The target was an archaeal protein containing a formylmethanofuran dehydrogenase subunit E domain. Its site combined loops, strands and helix residues, and the binder was an antibody Fv.

Target sequence: MVKDRTLDELANFHGHLGPYVVVGYKMGVVANSKLSEDPFAKEVLVKTGPQPPISCIVDGIQYSSGCTLGKGNIQIEDKNEPEASFTSEDESLEIKLKERINSKIGETSEGNLENLAKKIYEMKAEELFEISYR

Starting binder: VH: EVQLQESGPGLVKPSETLSLTCTVSGDSLSEYAFNWIRQPPGRALEWMGYIFYSGYTGYSLSLRSRITISRDTSKNQYSLRLSSVTAADTAMYYCALINGYVRSIAYWGQGTTVTVSS VL: DIVLTQSPSSLSASVGDRVTITCRASESLSRLNRNYLHWFQQKPGKAPKLLIYLASNLQSGVPSRFSGSGSGTDFTLTISSLQPEDFATYYCQQGSRFRGTFGQGTKLEIK

Backbone model:
Amino acid sequence: MVKDRTLDELANFHGHLGPYVVVGYKMGVVANSKLSEDPFAKEVLVKTGPQPPISCIVDGIQYSSGCTLGKGNIQIEDKNEPEASFTSEDESLEIKLKERINSKIGETSEGNLENLAKKIYEMKAEELFEISYR
Amino acid sequence: EVQLQESGPGLVKPSETLSLTCTVSGDSLSEYAFNWIRQPPGRALEWMGYIFYSGYTGYSLSLRSRITISRDTSKNQYSLRLSSVTAADTAMYYCALINGYVRSIAYWGQGTTVTVSS
Amino acid sequence: DIVLTQSPSSLSASVGDRVTITCRASESLSRLNRNYLHWFQQKPGKAPKLLIYLASNLQSGVPSRFSGSGSGTDFTLTISSLQPEDFATYYCQQGSRFRGTFGQGTKLEIK
């Protein structure tokens, strides 16, 4: 069986493997599927604010969606929410981490966060997120 | 240097399909969205639609029931098909590349005139 | 689609005049701190030429007498001292939602 290297590559980009960067990665995957896989055809407003650890969602979104600071199609809104708003044309997609998952991250000891990140990676989007499509 | 050249029939009969091709030459095109734009004689420029390098398309609302923009992945060629044409579709047709970073037109073709007449 | 309305539709001016053309959008063109409004010059029988991108940035090779300003829904193209080669039709174009619609044009004629 060929081992999936996505988490290794994500950790190399981000500097370590944590739950919020994986959350952000999976948000971008949802946006690619429901809006567009084109890295120029989407924009995102990430409502996490700039403070770690929740701000690590931004790095995950950049890695998967192609919405990046350098292209100018990503922006942070300082609301301390595990939520992002993706837009393509007149369509928008709100993706918010479910409260029970966010609480689990906050309750998990530092030594167990990498294992939680791996579990989050394997979960279905419907188990992780409240998704609103407009 | 990027260059675009439109080609296709200059005369199309009413009710038929207008079909144009744009050949694009130059380095890396993945940062551009390809577009068709037309200009009826003496009138304003009209954006018709785009196709991104990935194949993602969008069309003007007034044309979306009649237009298809496609890409030949082997040739750096882009096509316009506009069905059920009328005299109102008589125009100069331009292909253009829009820069994906700033979303402005960076390169224009020379244009080709299409006349819809019986 | 976003509607862009230019004012005036036509204008007569003399060489050396200061000329101002406006473009008003039906909704804000500001997305993620960028104003997606561009200005083009078109001479008869020619493809348009980019003058100003993102509201205020002068395109390489365009004379400095051209400038752009504005944000949100209201934008202005200014020619500070009109030259003979500036008599043309001017268009604004927007890209705020990836759809590249144009204004109706402003024809600038010699007086």
């Amino acid at each position: 069986m060929v081992k999936d290297r996505t988490l290794d590559e994500l950790a190399n980009f981000h500097g370590h493997l944590g739950p919020y960067v994986v959350v952000g990665y999976k948000m971008g995957v949802v946006a690619n599927s429901k809006l567009s896989e084109d890295p120029f055809a989407k924009e995102v407003l990430v409502k996490t604010g700039p403070q770690p650890p929740i701000s690590c969602i931004v790095d995950g979104i950049q890695y998967s969606s192609g919405c990046t600071l350098g292209k100018g199609n990503i922006q942070i809104e300082d609301k301390n929410e595990p939520e992002a708003s993706f837009t393509s044309e007149d369509e928008s997609l709100e993706i918010k981490l479910k409260e029970r998952i966010n609480s689990k991250i906050g309750e998990t000891s530092e030594g167990n966060l990498e294992n939680l990140a791996k579990k989050i990676y394997e979960m279905k989007a419907e188990e992780l997120f409240e998704i609103s499509y407009r | 240097e990027v260059q675009l050249q439109e080609s296709g029939p200059g005369l199309v009969k009413p009710s038929e399909t207008l079909s144009l091709t744009c050949t694009v030459s130059g380095d890396s095109l993945s940062e551009y969205a390809f577009n068709w734009i037309r200009q009826p004689p003496g009138r304003a420029l009209e954006w018709m639609g785009y196709i991104f390098y990935s194949g993602y398309t969008g069309y003007s609302l007034s044309l979306r029931s009649r237009i298809t923009i496609s890409r030949d992945t082997s040739k750096n060629q882009y096509s316009l098909r506009l069905s059920s044409v009328t005299a109102a579709d008589t125009a100069m047709y331009y292909c253009a590349l829009i820069n994906g970073y700033v979303r402005s037109i960076a390169y224009w073709g020379q244009g080709t005139t299409v006349t819809v007449s019986s | 689609d976003i509607v862009l309305t230019q004012s005036p539709s036509s204008l007569s001016a003399s060489v050396g005049d200061r000329v101002t053309i406006t473009c008003r959008a039906s909704e804000s063109l500001s997305r993620l701190n960028r104003n997606y409004l561009h200005w083009f010059q078109q001479k008869p029988g020619k493809a348009p030429k980019l003058l100003i991108y993102l509201a205020s940035n002068l395109q390489s090779g365009v004379p400095s007498r051209f400038s752009g300003s504005g944000s949100g829904t209201d934008f202005t193209l200014t020619i500070s001292s009109l030259q003979p080669e500036d008599f043309a039709t001017y268009y604004c174009q927007q890209g705020s939602r990836f759809r590249g619609t144009f204004g109706q044009g402003t024809k600038l004629e010699i007086k």

The site included aromatic F40, basic K71 and acidic D38, E43, E89 and D90. Target residues appear without a prefix, while H: and L: mark the binder's heavy and light chains, each numbered sequentially. Nothing was measured in a lab: every structure and outcome was computed.

The first round swapped F to Y at position H:52, Y to W at H:56 and G to F at H:100. Predicted recognition of the target was far poorer. H:F52 had rested against D38, F40 and A41, and H:Y56 had touched S36 and A41 while hydrogen-bonding to S88. Every swap added bulk, so crowding was plausible, but the variant could not be placed reliably.

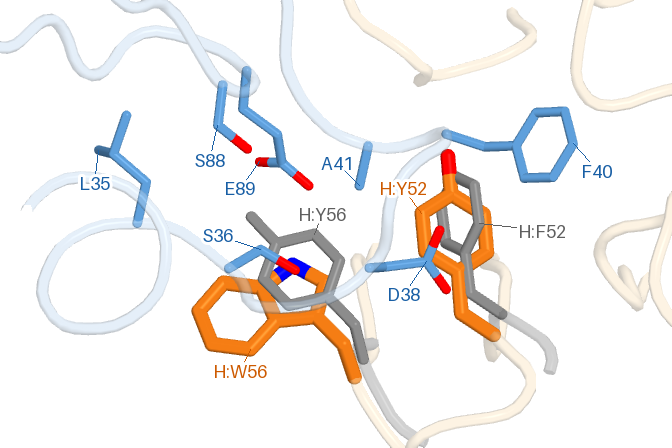
Y to W at H:56 and F to Y at H:52 are overlaid on the earlier pose near D38, F40 and S88, with old side chains gray, new ones orange and target residues blue. In every panel, a dashed line is a polar contact in that particular model; a bond that most other predictions lack is treated as absent in the text.

Round two combined F to Y at H:52, Y to K at H:53, Y to H at H:101 and F to L at L:98. The modelled variant was seemingly a much weaker binder. H:Y101 had lain against F40 and K71, and L:F98 against A41, K42 and S88. Several aromatic contacts were altered together, and without a dependable pose none could be singled out.

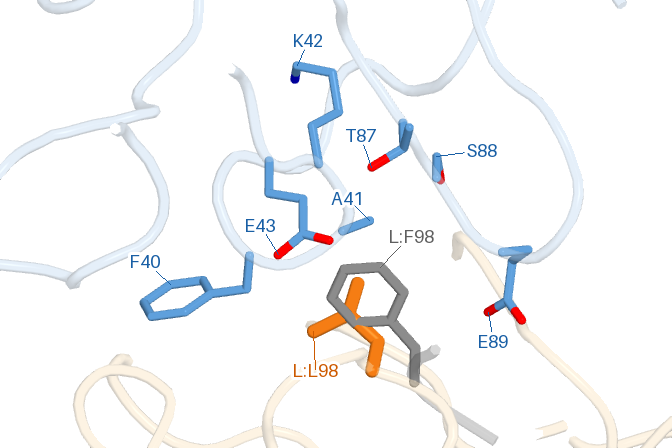
F to L at L:98 is shown with A41, K42 and S88.

Round three swapped E to D at H:31, Y to P at H:53, Y to K at H:56 and T to I at H:57. Predicted affinity, relative to the running best, was maintained. H:D31 still met F40, and H:P53 only grazed D38, as the tyrosine had. H:K56 exchanged the ring's contacts for a salt bridge to E91, possibly an even trade. The starting design stayed.

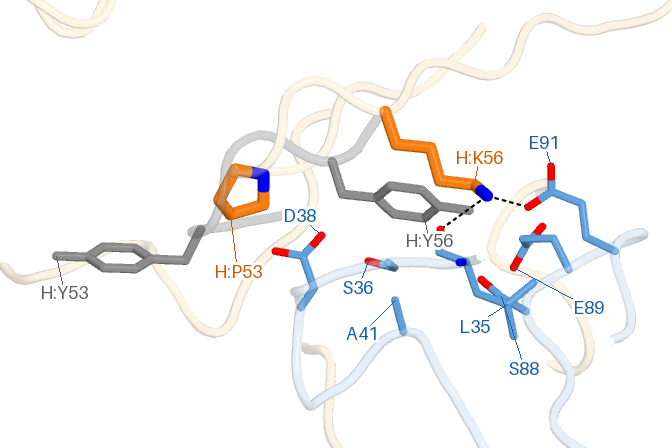
Y to K at H:56 and Y to P at H:53 appear near D38, S88 and E91.

Round four changed E to A at H:31 alone. Predicted recognition was intact. Alanine leaned on F40 as glutamate had, suggesting that this contact needed neither charge nor length. The swap was not kept.

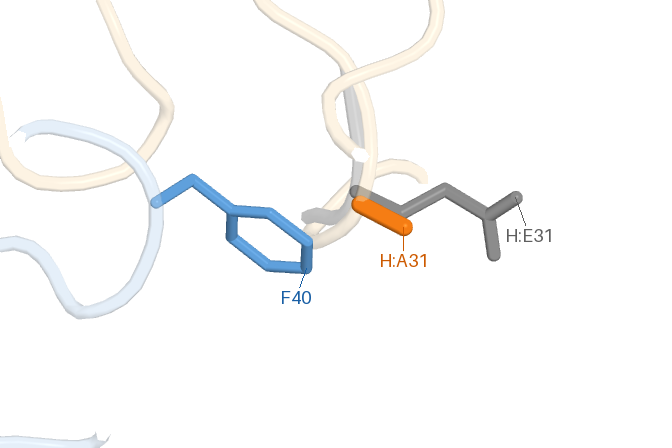
E to A at H:31 is shown beside F40.

Round five tested Y to K at H:56 by itself. In the model, this variant seemed no different as a binder. Lysine only brushed S36, A41, S88 and E91, while H:F52 lost its contact with F40 and L:F98 its contact with K42. The tyrosine's hydrogen bond was apparently dispensable, but the running best stood.

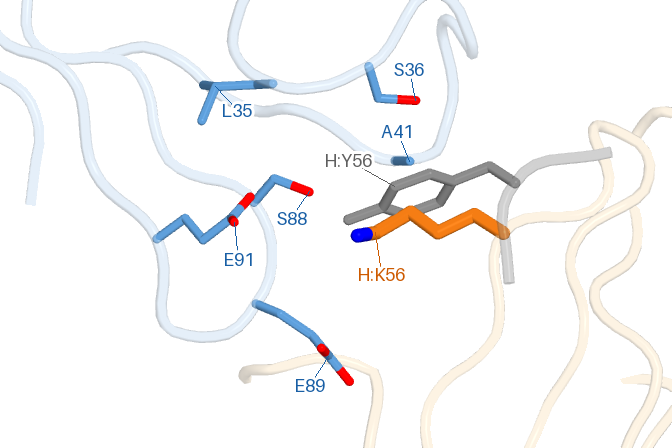
Y to K at H:56 is shown among S36, A41, S88 and E91.

Round six swapped R to L at L:97. Predicted affinity increased, making this the running best. Arginine had lain against E89 and formed a salt bridge with D90, whereas leucine settled against E43 and T87. L:F98 moved from A41 and K42 to F40, and H:Y56 gained contact with E89. A compact hydrophobic side chain seemed to seat the loop better, even at the cost of a charge pair.

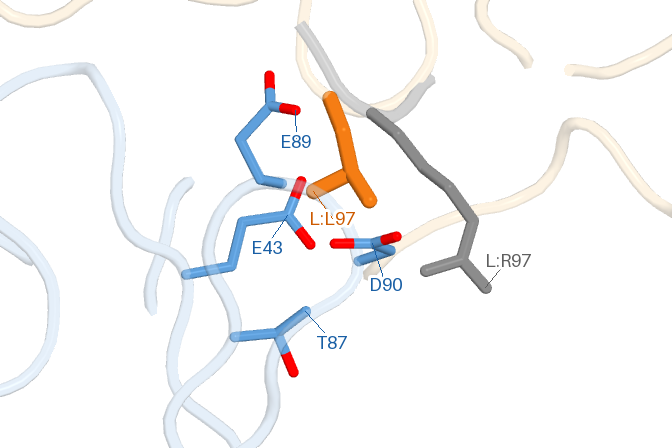
R to L at L:97 is shown with E43, T87, E89 and D90.

Round seven combined E to D at H:31, R to K at L:34 and L to R at L:97. Predicted recognition was poorer, and the swaps were dropped. No trustworthy pose emerged. L:R34 had hydrogen-bonded to the K71 backbone, but given round six, losing the leucine against E43 and T87 was the likelier cause.

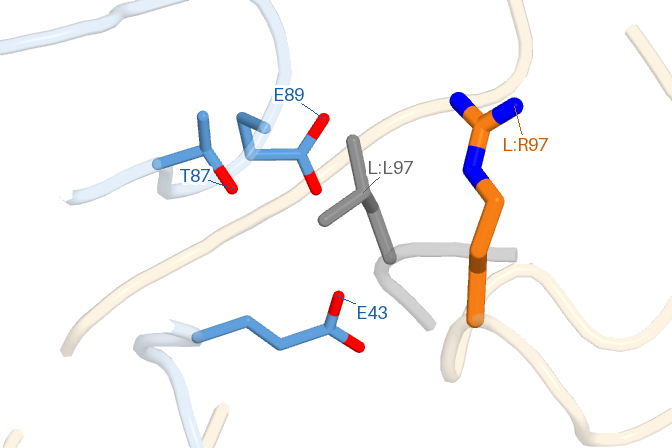
L to R at L:97 is shown near E43, T87 and E89.

Round eight swapped E to D at H:31, L to M at L:32, N to A at L:33 and R to K at L:34. The modelled variant was seemingly a stronger binder and became the running best. L:M32 covered E43, N73, I74 and Q75, as leucine had, and L:A33 remained marginal at Q75. L:K34 lacked arginine's hydrogen bond to K71, and H:D31 stayed on F40. Flexible methionine may have fitted more comfortably, but the contacts did not explain the gain.

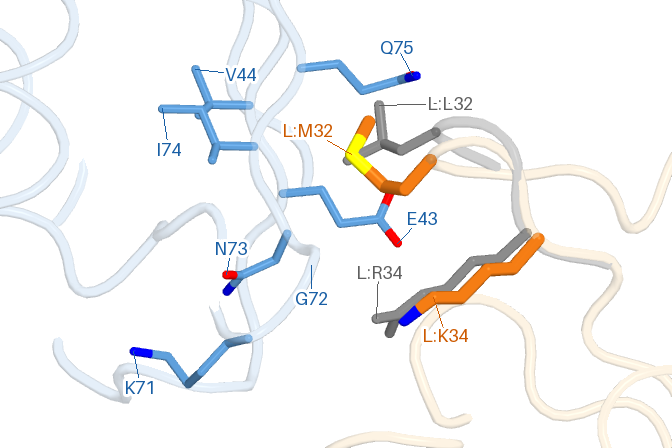
L to M at L:32 and R to K at L:34 appear with E43, K71, N73, I74 and Q75.

Round nine made G to F at H:58, Y to W at H:101 and F to S at L:98. Computed affinity fell sharply against the running best, and the pose was uncertain. H:Y101 and L:F98 had both pressed on F40, so enlarging one ring and removing the other may have spoiled that cluster. Added bulk at H:58, near E89, was another candidate.

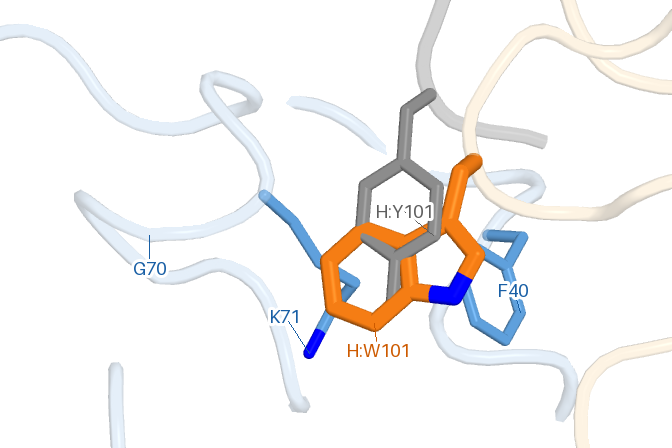
Y to W at H:101 is shown with F40, G70 and K71.

Round ten changed only R to H at H:103. Predicted recognition was poorer. Arginine had lain along E43 and formed a salt bridge with it. Histidine, shorter and mostly uncharged, made no lasting contact, and H:D31 also slipped off F40. This position evidently benefited from a long, positive side chain.

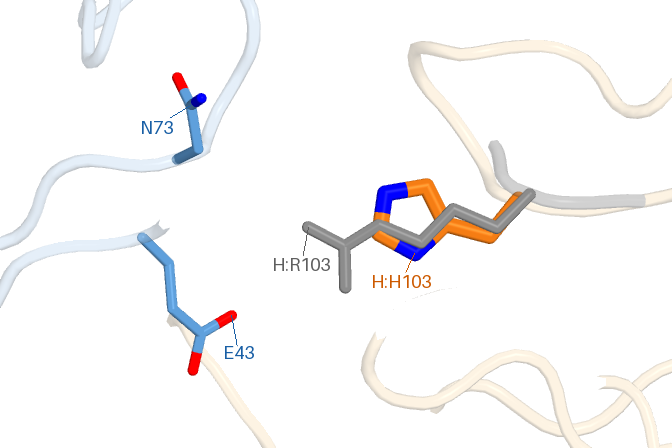
R to H at H:103 is shown near E43 and N73.

Round eleven swapped Y to F at H:56, I to T at H:98 and V to T at H:102. Modelled with the target, the variant seemed a stronger binder, and it became the running best. H:F56 kept the ring's contacts with S36, A41 and E89 without the hydrogen bond to S88. Positions H:98 and H:102 had no persistent target contact before or after. The threonines might have shaped their loop, so credit could not be assigned.

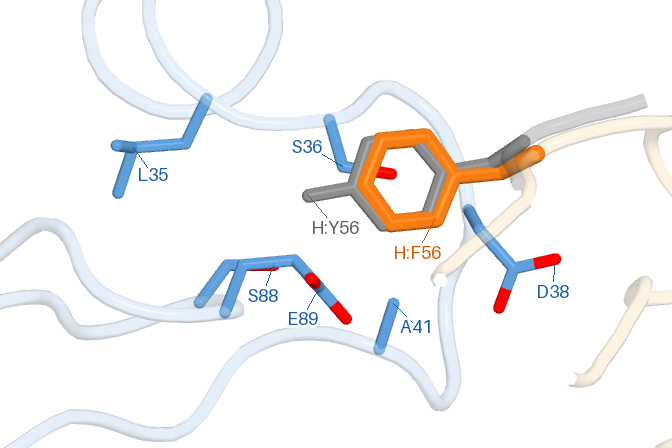
Y to F at H:56 is shown with S36, A41, S88 and E89.

Round twelve combined S to D at H:30, F to Y at H:52, F to T at H:56 and M to F at L:32. Predicted affinity decreased greatly, with no reliable pose. Threonine offered less surface to S36 and A41, and a rigid ring may have fitted poorly around I74. Tyrosine at H:52 had again accompanied a large loss, perhaps because its hydroxyl crowded D38, F40 or A41, though it was never tested alone.

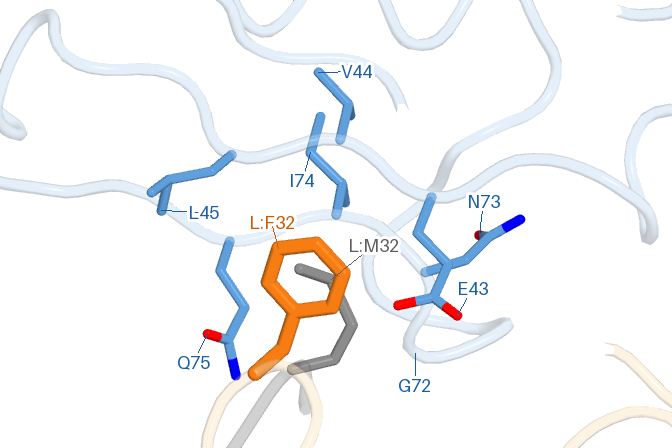
M to F at L:32 is shown with E43, N73, I74 and Q75.

Round thirteen swapped M to L at L:32, A to N at L:33 and L to R at L:97. Predicted recognition was far poorer. The binder shifted: L:L32 met target residues L69 and G72 instead of methionine's patch, L:N33 made no stable contact, and H:D31 left F40. New salt bridges, from L:R97 to E43 and from H:R64 to D90, apparently did not compensate.

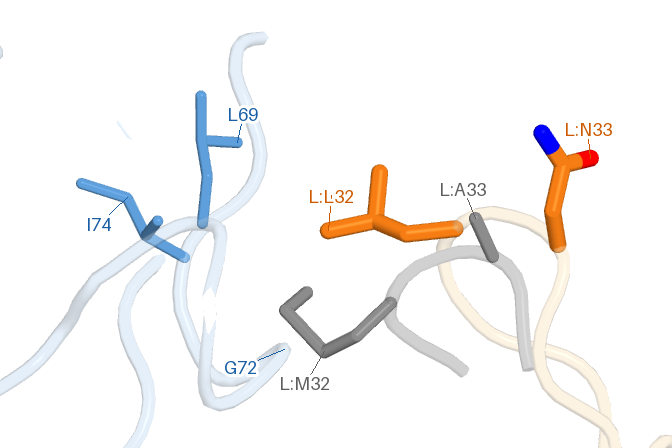
M to L at L:32 and A to N at L:33 appear near L69, G72 and I74, with the earlier binder overlaid on the new pose.

Round fourteen made Y to E at H:50, S to R at H:54 and G to R at H:58. The modelled variant was seemingly a much weaker binder and could not be positioned with confidence. H:Y50 had hydrogen-bonded to E89, and H:S54 to D38. Glutamate may have repelled E89, while the arginines may have been too large despite their complementary charge.

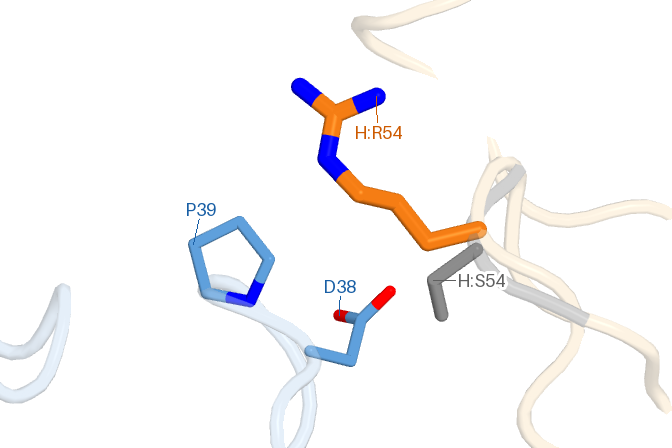
S to R at H:54 is overlaid on the earlier pose beside D38 and P39.

The overall best came from round eleven and carried the swaps of rounds six, eight and eleven. It was predicted to bind far better than the starting design, with moderate confidence in its interface.

Final binder: VH: EVQLQESGPGLVKPSETLSLTCTVSGDSLSDYAFNWIRQPPGRALEWMGYIFYSGFTGYSLSLRSRITISRDTSKNQYSLRLSSVTAADTAMYYCALTNGYTRSIAYWGQGTTVTVSS VL: DIVLTQSPSSLSASVGDRVTITCRASESLSRMAKNYLHWFQQKPGKAPKLLIYLASNLQSGVPSRFSGSGSGTDFTLTISSLQPEDFATYYCQQGSLFRGTFGQGTKLEIK

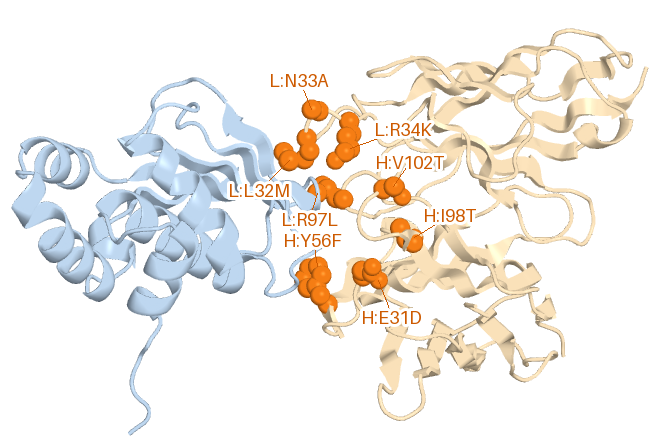
The whole final complex shows the target in pale blue, the binder in pale orange and the side chains that differ from the start as orange spheres.

The predictions favored aromatic packing around F40, supplied by H:F52, H:Y101 and L:F98, together with polar partners for the nearby acids. H:R103 and L:R31 paired with E43, L:R99 and H:Y50 with E89, and small H:S54 with D38. Of these, only H:R103 was tested alone. The best model also had leucine at L:97 against E43 and T87, methionine at L:32 beside I74, and phenylalanine at H:56 over S36 and A41, although H:31 and H:56 tolerated varied side chains.

The predictions argued against arginine at L:97 and histidine at H:103. Less certainly, because these swaps came in groups, they disfavored tyrosine at H:52, replacing the rings at H:101 and L:98, and adding bulk at H:54 or H:58. Even on this acidic surface, positive charge appeared useful only where it fitted.